The starting design is a 93-residue minibinder that lays its first two helices against a largely helical target, a DUF4168 domain-containing protein from Cyanophyceae. Helix 2 supplies most of the hydrophobic contact, helix 1 presents arginines to target glutamates, and helix 3 adds a little packing.

Target sequence: MAAPIDRPDADISSIAPPSNSALRPDTNNIPSEKVTQFVNVYLQVVALIERREGELQATETESESLRIQRDIETAAIALIETAGLTRQEYLQLLSLANVDPEFGEQVATLIQETAS

Starting binder: QQQQQQAIAAFFSFLRLLRKSDSKDVRRLYIRATGILILFILFRDNPEDIIELFEDMYPSVLEMLEEHGDEISEEAKEAIEQAFEVAYEALKQ

Folding the sequences together gives this model.
Amino acid sequence: MAAPIDRPDADISSIAPPSNSALRPDTNNIPSEKVTQFVNVYLQVVALIERREGELQATETESESLRIQRDIETAAIALIETAGLTRQEYLQLLSLANVDPEFGEQVATLIQETAS
Amino acid sequence: QQQQQQAIAAFFSFLRLLRKSDSKDVRRLYIRATGILILFILFRDNPEDIIELFEDMYPSVLEMLEEHGDEISEEAKEAIEQAFEVAYEALKQ
């Protein structure tokens, strides 16, 4: 049973995350269900940012722009958490999709299949 | 300040161009460009970790623009390169 959160065959399941490694998840242990959750919420976050494009472009000051960006961040964190991911897990997977060629290709394939 | 708004506009224009392409290579460029936009807009509270990711991603984006951006005008390439530079400078603050 290669189940879910337990990871009973993995010696690393009991390892406390070091602070400098918090943004680099273990690439060999990412369940495909979590990858799918990441891809789905990634697309929702991109859509959220795109829906707020007009507001971002209409700002007259940096303070106004930052306020809108913080509003988008709050909504994005809510989407991420609703999808079953923590903010840190999402950032780790986002960074991995962009720096690891094999994971990046897996994500790109799922995005194509999901966005149809 | 005005450069940052122009960078955001350039990112959105670039993403619209990438969405029109069926090319697998352009689609991977889309993922990298949106990843940088997300980092620039959403996760600025953690600049040290994000700066490292940006530094890893940026040369790859430039390489992909040179190798696979035949469908992208030179004006659009220049605009997005400027947008990446503005985003990078903003993260270093």
């Amino acid at each position: 049973m290669a189940a879910p959160i337990d990871r009973p065959d993995a010696d690393i399941s009991s390892i406390a995350p070091p602070s400098n490694s918090a943004l680099r998840p273990d690439t060999n242990n990412i369940p495909s269900e979590k990858v799918t959750q990441f891809v789905n919420v990634y697309l929702q976050v991109v859509a959220l940012i795109e829906r707020r494009e007009g507001e971002l472009q209409a700002t007259e000051t940096e303070s106004e722009s930052l306020r809108i960006q913080r509003d988008i961040e709050t909504a994005a964190i809510a989407l991420i958490e609703t999808a079953g991911l923590t903010r840190q897990e999402y950032l780790q997977l986002l960074s991995l999709a962009n720096v690891d060629p094999e994971f990046g290709e897996q994500v790109a394939t799922l995005i194509q299949e999901t966005a149809s | 300040q005005q450069q940052q708004q122009q960078a955001i506009a350039a990112f959105f224009s670039f993403l619209r161009l990438l969405r029109k392409s069926d090319s697998k290579d352009v689609r991977r460029l889309y993922i990298r460009a949106t990843g940088i936009l997300i980092l620039f807009i959403l996760f600025r509270d953690n600049p040290e970790d994000i700066i490292e990711l940006f530094e890893d991603m940026y040369p790859s984006v430039l390489e992909m623009l040179e190798e696979h951006g035949d469908e992208i005008s030179e004006e659009a390439k220049e605009a997005i390169e400027q947008a990446f530079e503005v985003a990078y400078e903003a993260l270093k603050q």

All structures and binding effects described here are computed rather than measured. Each mutation is made in the running best, initially this starting binder.

The first mutant, Gln4→Asn, shortens a helix 1 residue that grazes target Glu62. Predicted binding holds steady. Asparagine grazes the same residue, suggesting that the lost length matters little, and Gln4 stays.

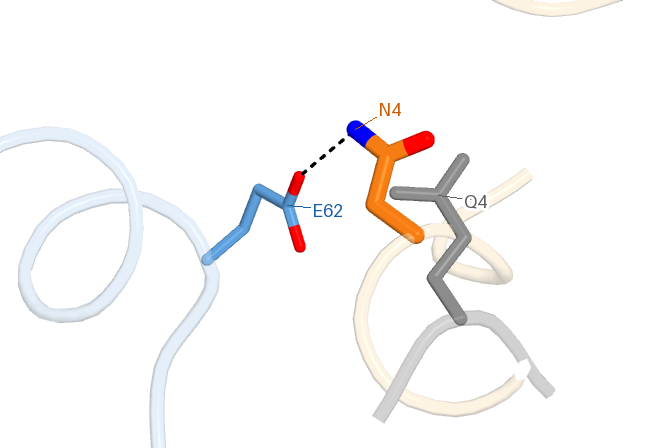
Gln4→Asn beside target Glu62, with the old side chain gray, the new one orange and target residues blue. Each close-up shows one of several predicted models, with close polar atoms joined by dashes; only those that persist from model to model count as bonds in the text.

Phe12→Asn replaces a helix 1 ring that rests on target Ile49, Glu50, Glu53 and Leu56. The mutation is predicted to be detrimental to binding. No reliable pose emerges, though a small polar amide is plausibly a poor substitute for a broad nonpolar surface.

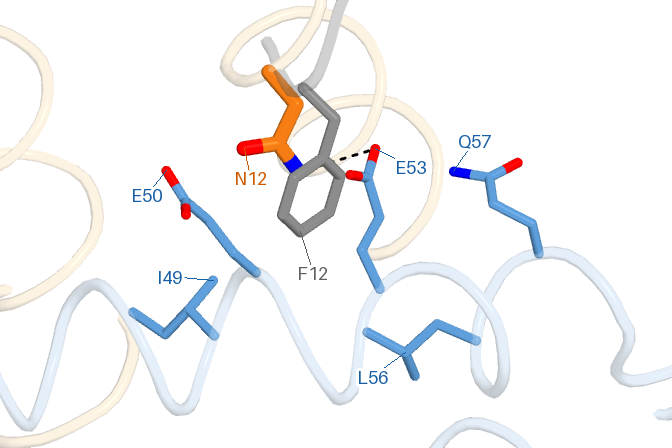
Phe12→Asn among target Ile49, Glu50, Glu53 and Leu56.

Phe12→Leu offers that same patch an aliphatic side chain. The computed effect on binding is about neutral. Leucine still reaches target Ile49 and Glu53, so hydrophobic bulk may matter more than aromaticity. With nothing gained, Phe12 remains.

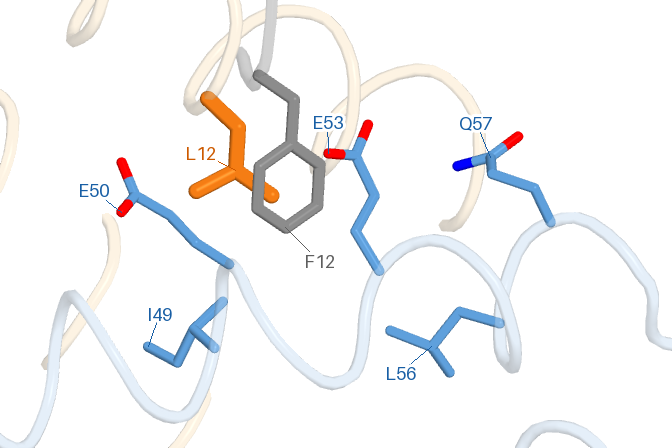
Phe12→Leu among target Ile49, Glu50, Glu53 and Leu56.

Ile8→Ala trims a helix 1 residue in light contact with target Leu56, Ser65 and Gln69. In this mutant, the modelled interaction weakens. Its placement is too uncertain to read contacts from, but isoleucine may contribute more than its light touch suggests.

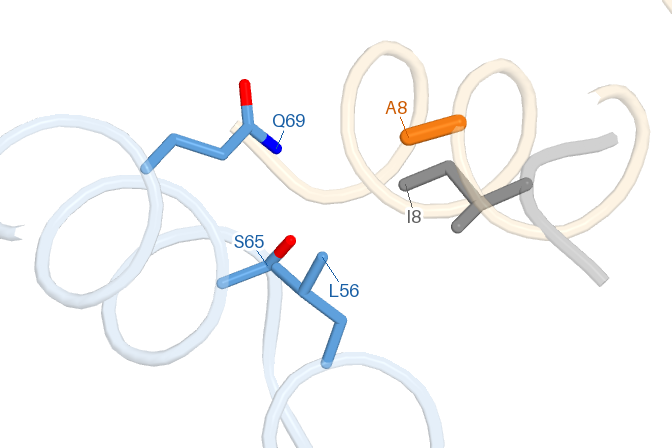
Ile8→Ala, overlaid on the earlier pose, with target Leu56, Ser65 and Gln69.

Gly35→Met adds a side chain where helix 2 only brushes target Tyr42 and Leu94. Predicted binding improves greatly, and this becomes the running best. Methionine nestles against target Phe38, Tyr42, Leu94 and Ala97, probably filling a hydrophobic hollow that glycine left empty. The pose also shifts, and binder Arg19 moves its salt bridge from target Glu50 to Glu53.

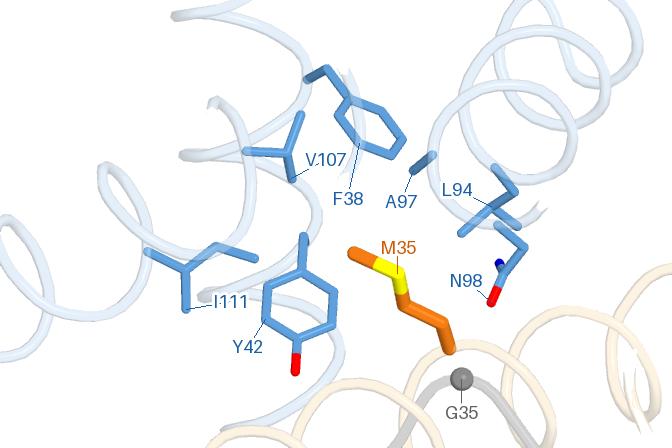
Gly35→Met among target Phe38, Tyr42, Leu94 and Ala97.

Arg16→Met removes the charge from a helix 1 residue that both leans on target Glu53 and forms a salt bridge with it. Applied to this binder, the mutation is predicted to hurt binding. Methionine keeps the packing but cannot pair charges, the likely cause of the loss.

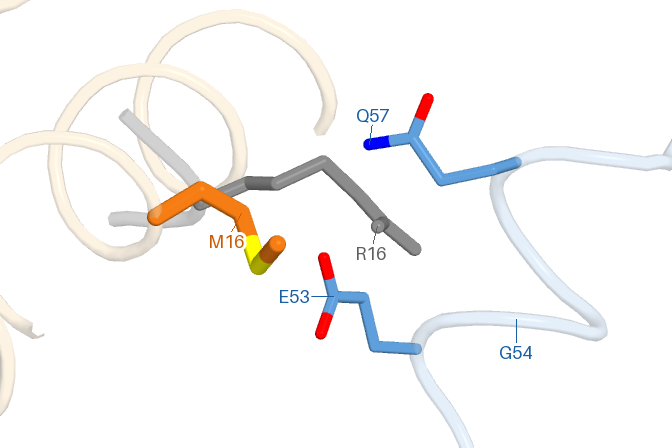
Arg16→Met near target Glu53, Gly54 and Gln57.

Arg27→Ile changes a helix 2 residue that now scarcely reaches target Gln112. The computed effect on binding is strongly unfavorable. Isoleucine gains packing against target Ala108, Ile111 and Gln112, while binder Ile31, Ile41 and Leu42 lose some of theirs. These trades do not clearly explain so large a drop.

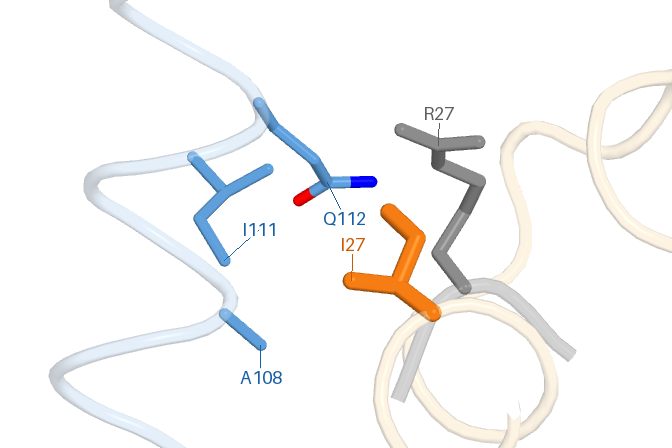
Arg27→Ile with target Ala108, Ile111 and Gln112, the old binder overlaid on the new pose.

Ile8→Glu puts an acid where isoleucine now lies against target Gln69. The modelled interaction is weakened. Glutamate keeps that contact and adds a hydrogen bond, but binder Arg44 loses its salt bridge to target Glu73. Taken with the alanine result, this suggests that position 8 prefers a sizeable nonpolar group.

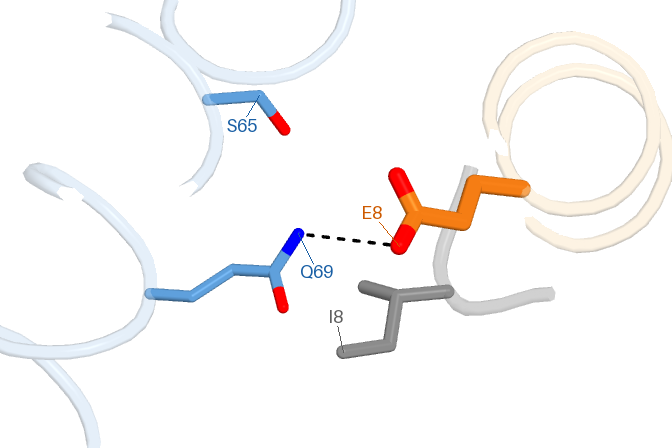
Ile8→Glu beside target Ser65 and Gln69.

Arg16→Leu swaps the arginine paired with target Glu53 for a branched hydrophobe. Predicted binding deteriorates sharply versus the running best. Leucine finds no lasting contact, and binder Arg19 loses its bridge to that glutamate too. Methionine at least kept the packing, which may be why it cost less.

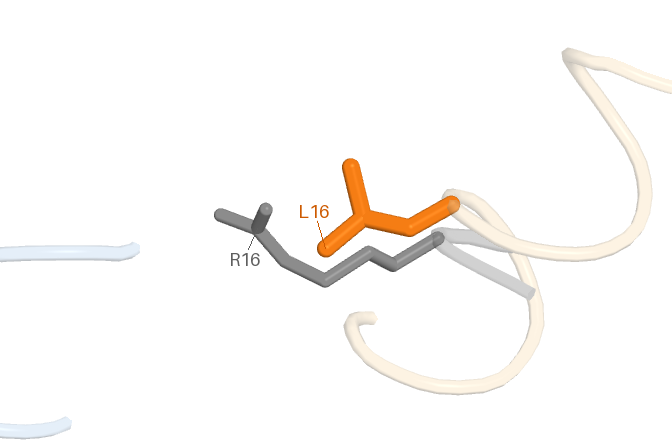
Arg16→Leu, the old binder overlaid on the new pose, with no target residue near enough to draw.

Arg19→Phe replaces the other helix 1 arginine bridging to target Glu53. This is predicted to be very detrimental to binding. The ring has no steady partner and the pose shifts, suggesting that the charge pair helps hold the helix in place.

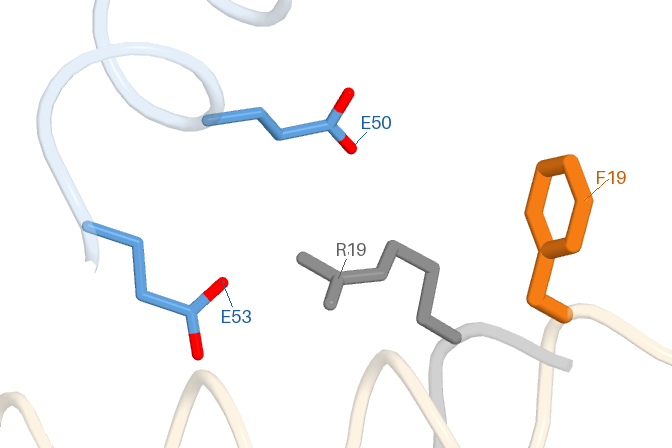
Arg19→Phe near target Glu50 and Glu53.

Ala9→Lys lengthens a helix 1 residue that has no consistent contact with the target. The computed effect on binding is favorable, and Lys9 joins Met35 in the running best. Lysine lies along target Gln57 and hydrogen-bonds to the backbone of Gln57 and Thr59, where a helix gives way to a loop. Helix ends often expose carbonyl oxygens, which probably suit its amine. Binder Gln4 also gains contacts with target Glu62 and Leu66.

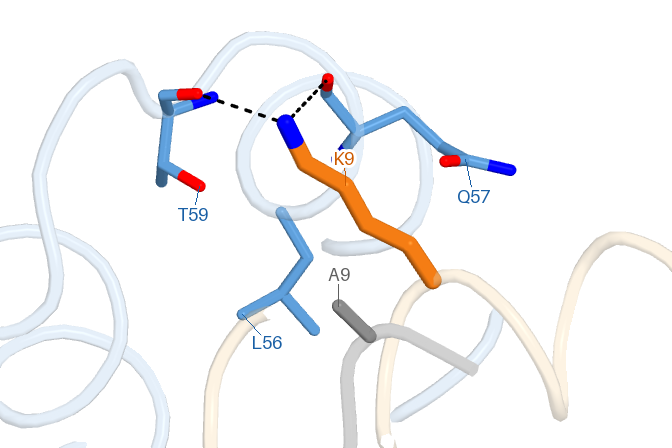
Ala9→Lys beside target Leu56, Gln57 and Thr59.

Lys24→His alters a helix 2 residue that began in a salt bridge with target Glu105 but now only skims it. The modelled interaction is preserved, and Lys24 stays. Histidine skims target Gln112 instead, as might be expected of a tolerant edge position.

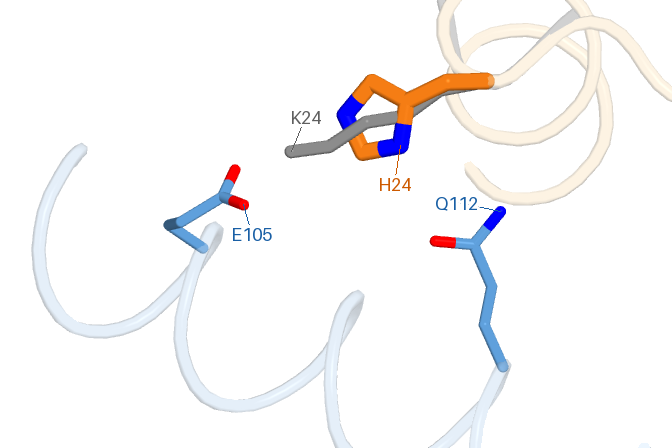
Lys24→His near target Glu105 and Gln112.

Phe12→Ala strips away the ring covering target Ile49, Glu53 and Leu56. Predicted binding falls steeply. Alanine hardly reaches the patch, and binder Gln4 loses its hold on target Glu62 and Leu66, so bulk here may help seat much of helix 1.

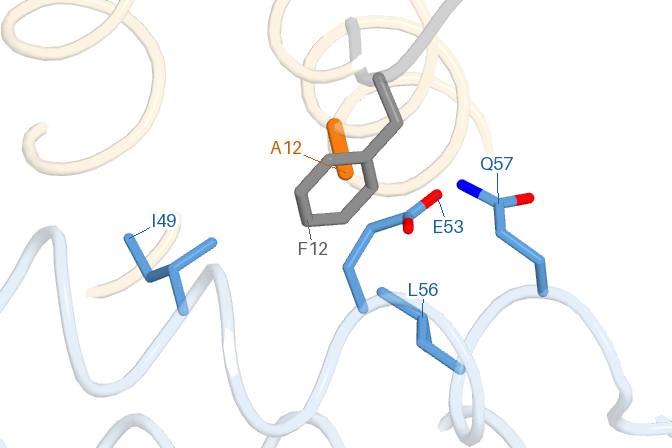
Phe12→Ala among target Ile49, Glu53, Leu56 and Gln57.

Ile31→Val takes a carbon from a helix 2 residue touching target Ala108 and Ile111. The mutation is predicted to be neutral for binding and is not carried forward. Valine retains only the Ile111 contact, which appears to be enough.

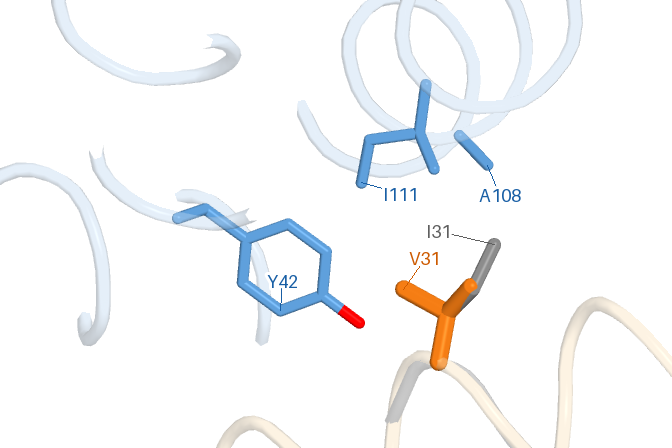
Ile31→Val with target Tyr42, Ala108 and Ile111.

On helix 3, Met57→Phe replaces a flexible chain resting against target Asn98. The computed effect on binding is unfavorable. Phenylalanine makes no stable contact, perhaps because a rigid ring cannot follow methionine's path to the surface.

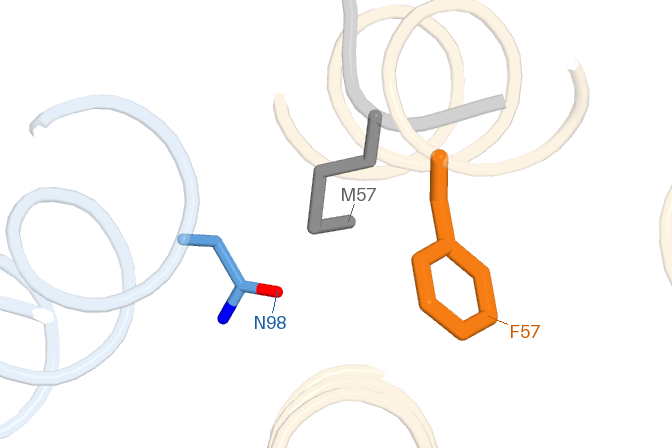
Met57→Phe near target Asn98.

Ile38→Val shrinks a helix 2 residue set among target Tyr42, Val45 and Leu94. The modelled interaction is about as strong as before, and Ile38 stays. Valine and binder Thr34 both lose touch with target Tyr42, but the backbone of binder Met35 gains a hydrogen bond to it, which may help compensate.

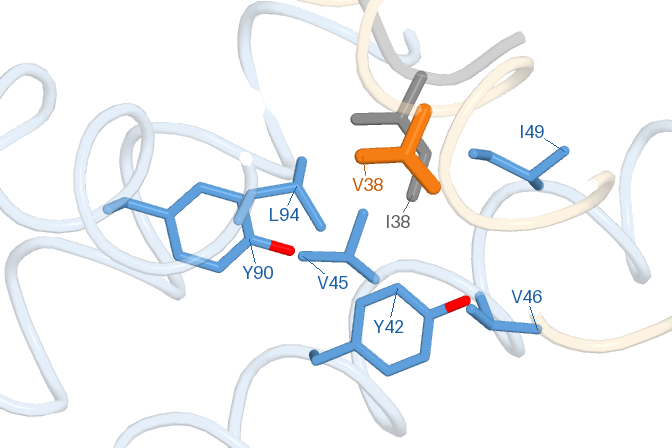
Ile38→Val among target Tyr42, Val45, Val46 and Leu94.

Phe12→Lys puts a long, charged chain in place of the ring on target Ile49, Glu53 and Leu56. Predicted binding deteriorates greatly. Lysine makes only glancing contact, with no salt bridge to the nearby glutamate. As with the other substitutions here, nonpolar coverage seems to be what counts.

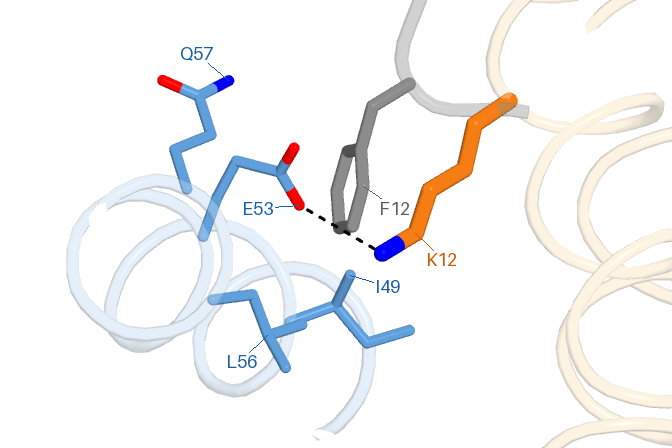
Phe12→Lys among target Ile49, Glu53, Leu56 and Gln57.

The best design overall carries Gly35→Met and Ala9→Lys. It is predicted to bind far better than the start, with a confidently modelled interface.

Final binder: QQQQQQAIKAFFSFLRLLRKSDSKDVRRLYIRATMILILFILFRDNPEDIIELFEDMYPSVLEMLEEHGDEISEEAKEAIEQAFEVAYEALKQ

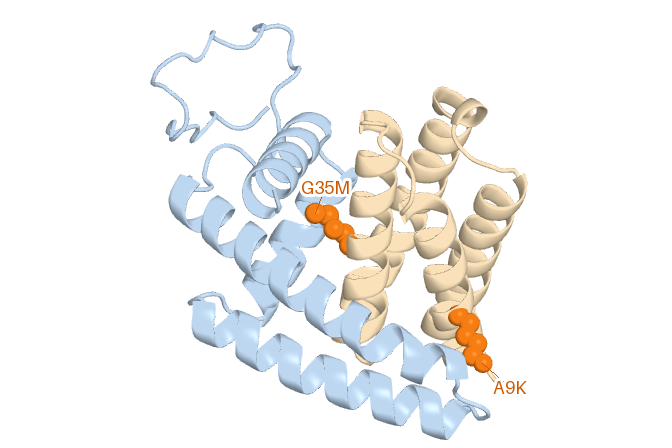
The final complex, with the target pale blue, the binder pale orange and the side chains at the mutated positions, Lys9 and Met35, as orange spheres.

The predictions favor a binder that fills the hydrophobic surface around target Tyr42 and Leu94, with methionine at binder position 35 flanked by branched hydrophobes at 31 and 38, each of which tolerates valine on its own. On helix 1, they favor nonpolar bulk at 8 and 12, arginines at 16 and 19 to pair with target Glu53, and a lysine at 9 to reach the target backbone at Gln57 and Thr59.

Binder positions 4 and 24 accept the replacements tried, while Arg27 and Met57 fare better than isoleucine and phenylalanine, respectively. Above all, the predictions argue against small or charged residues at 8 and 12, and against trading those interface arginines for hydrophobes, even when the replacement appears to add packing.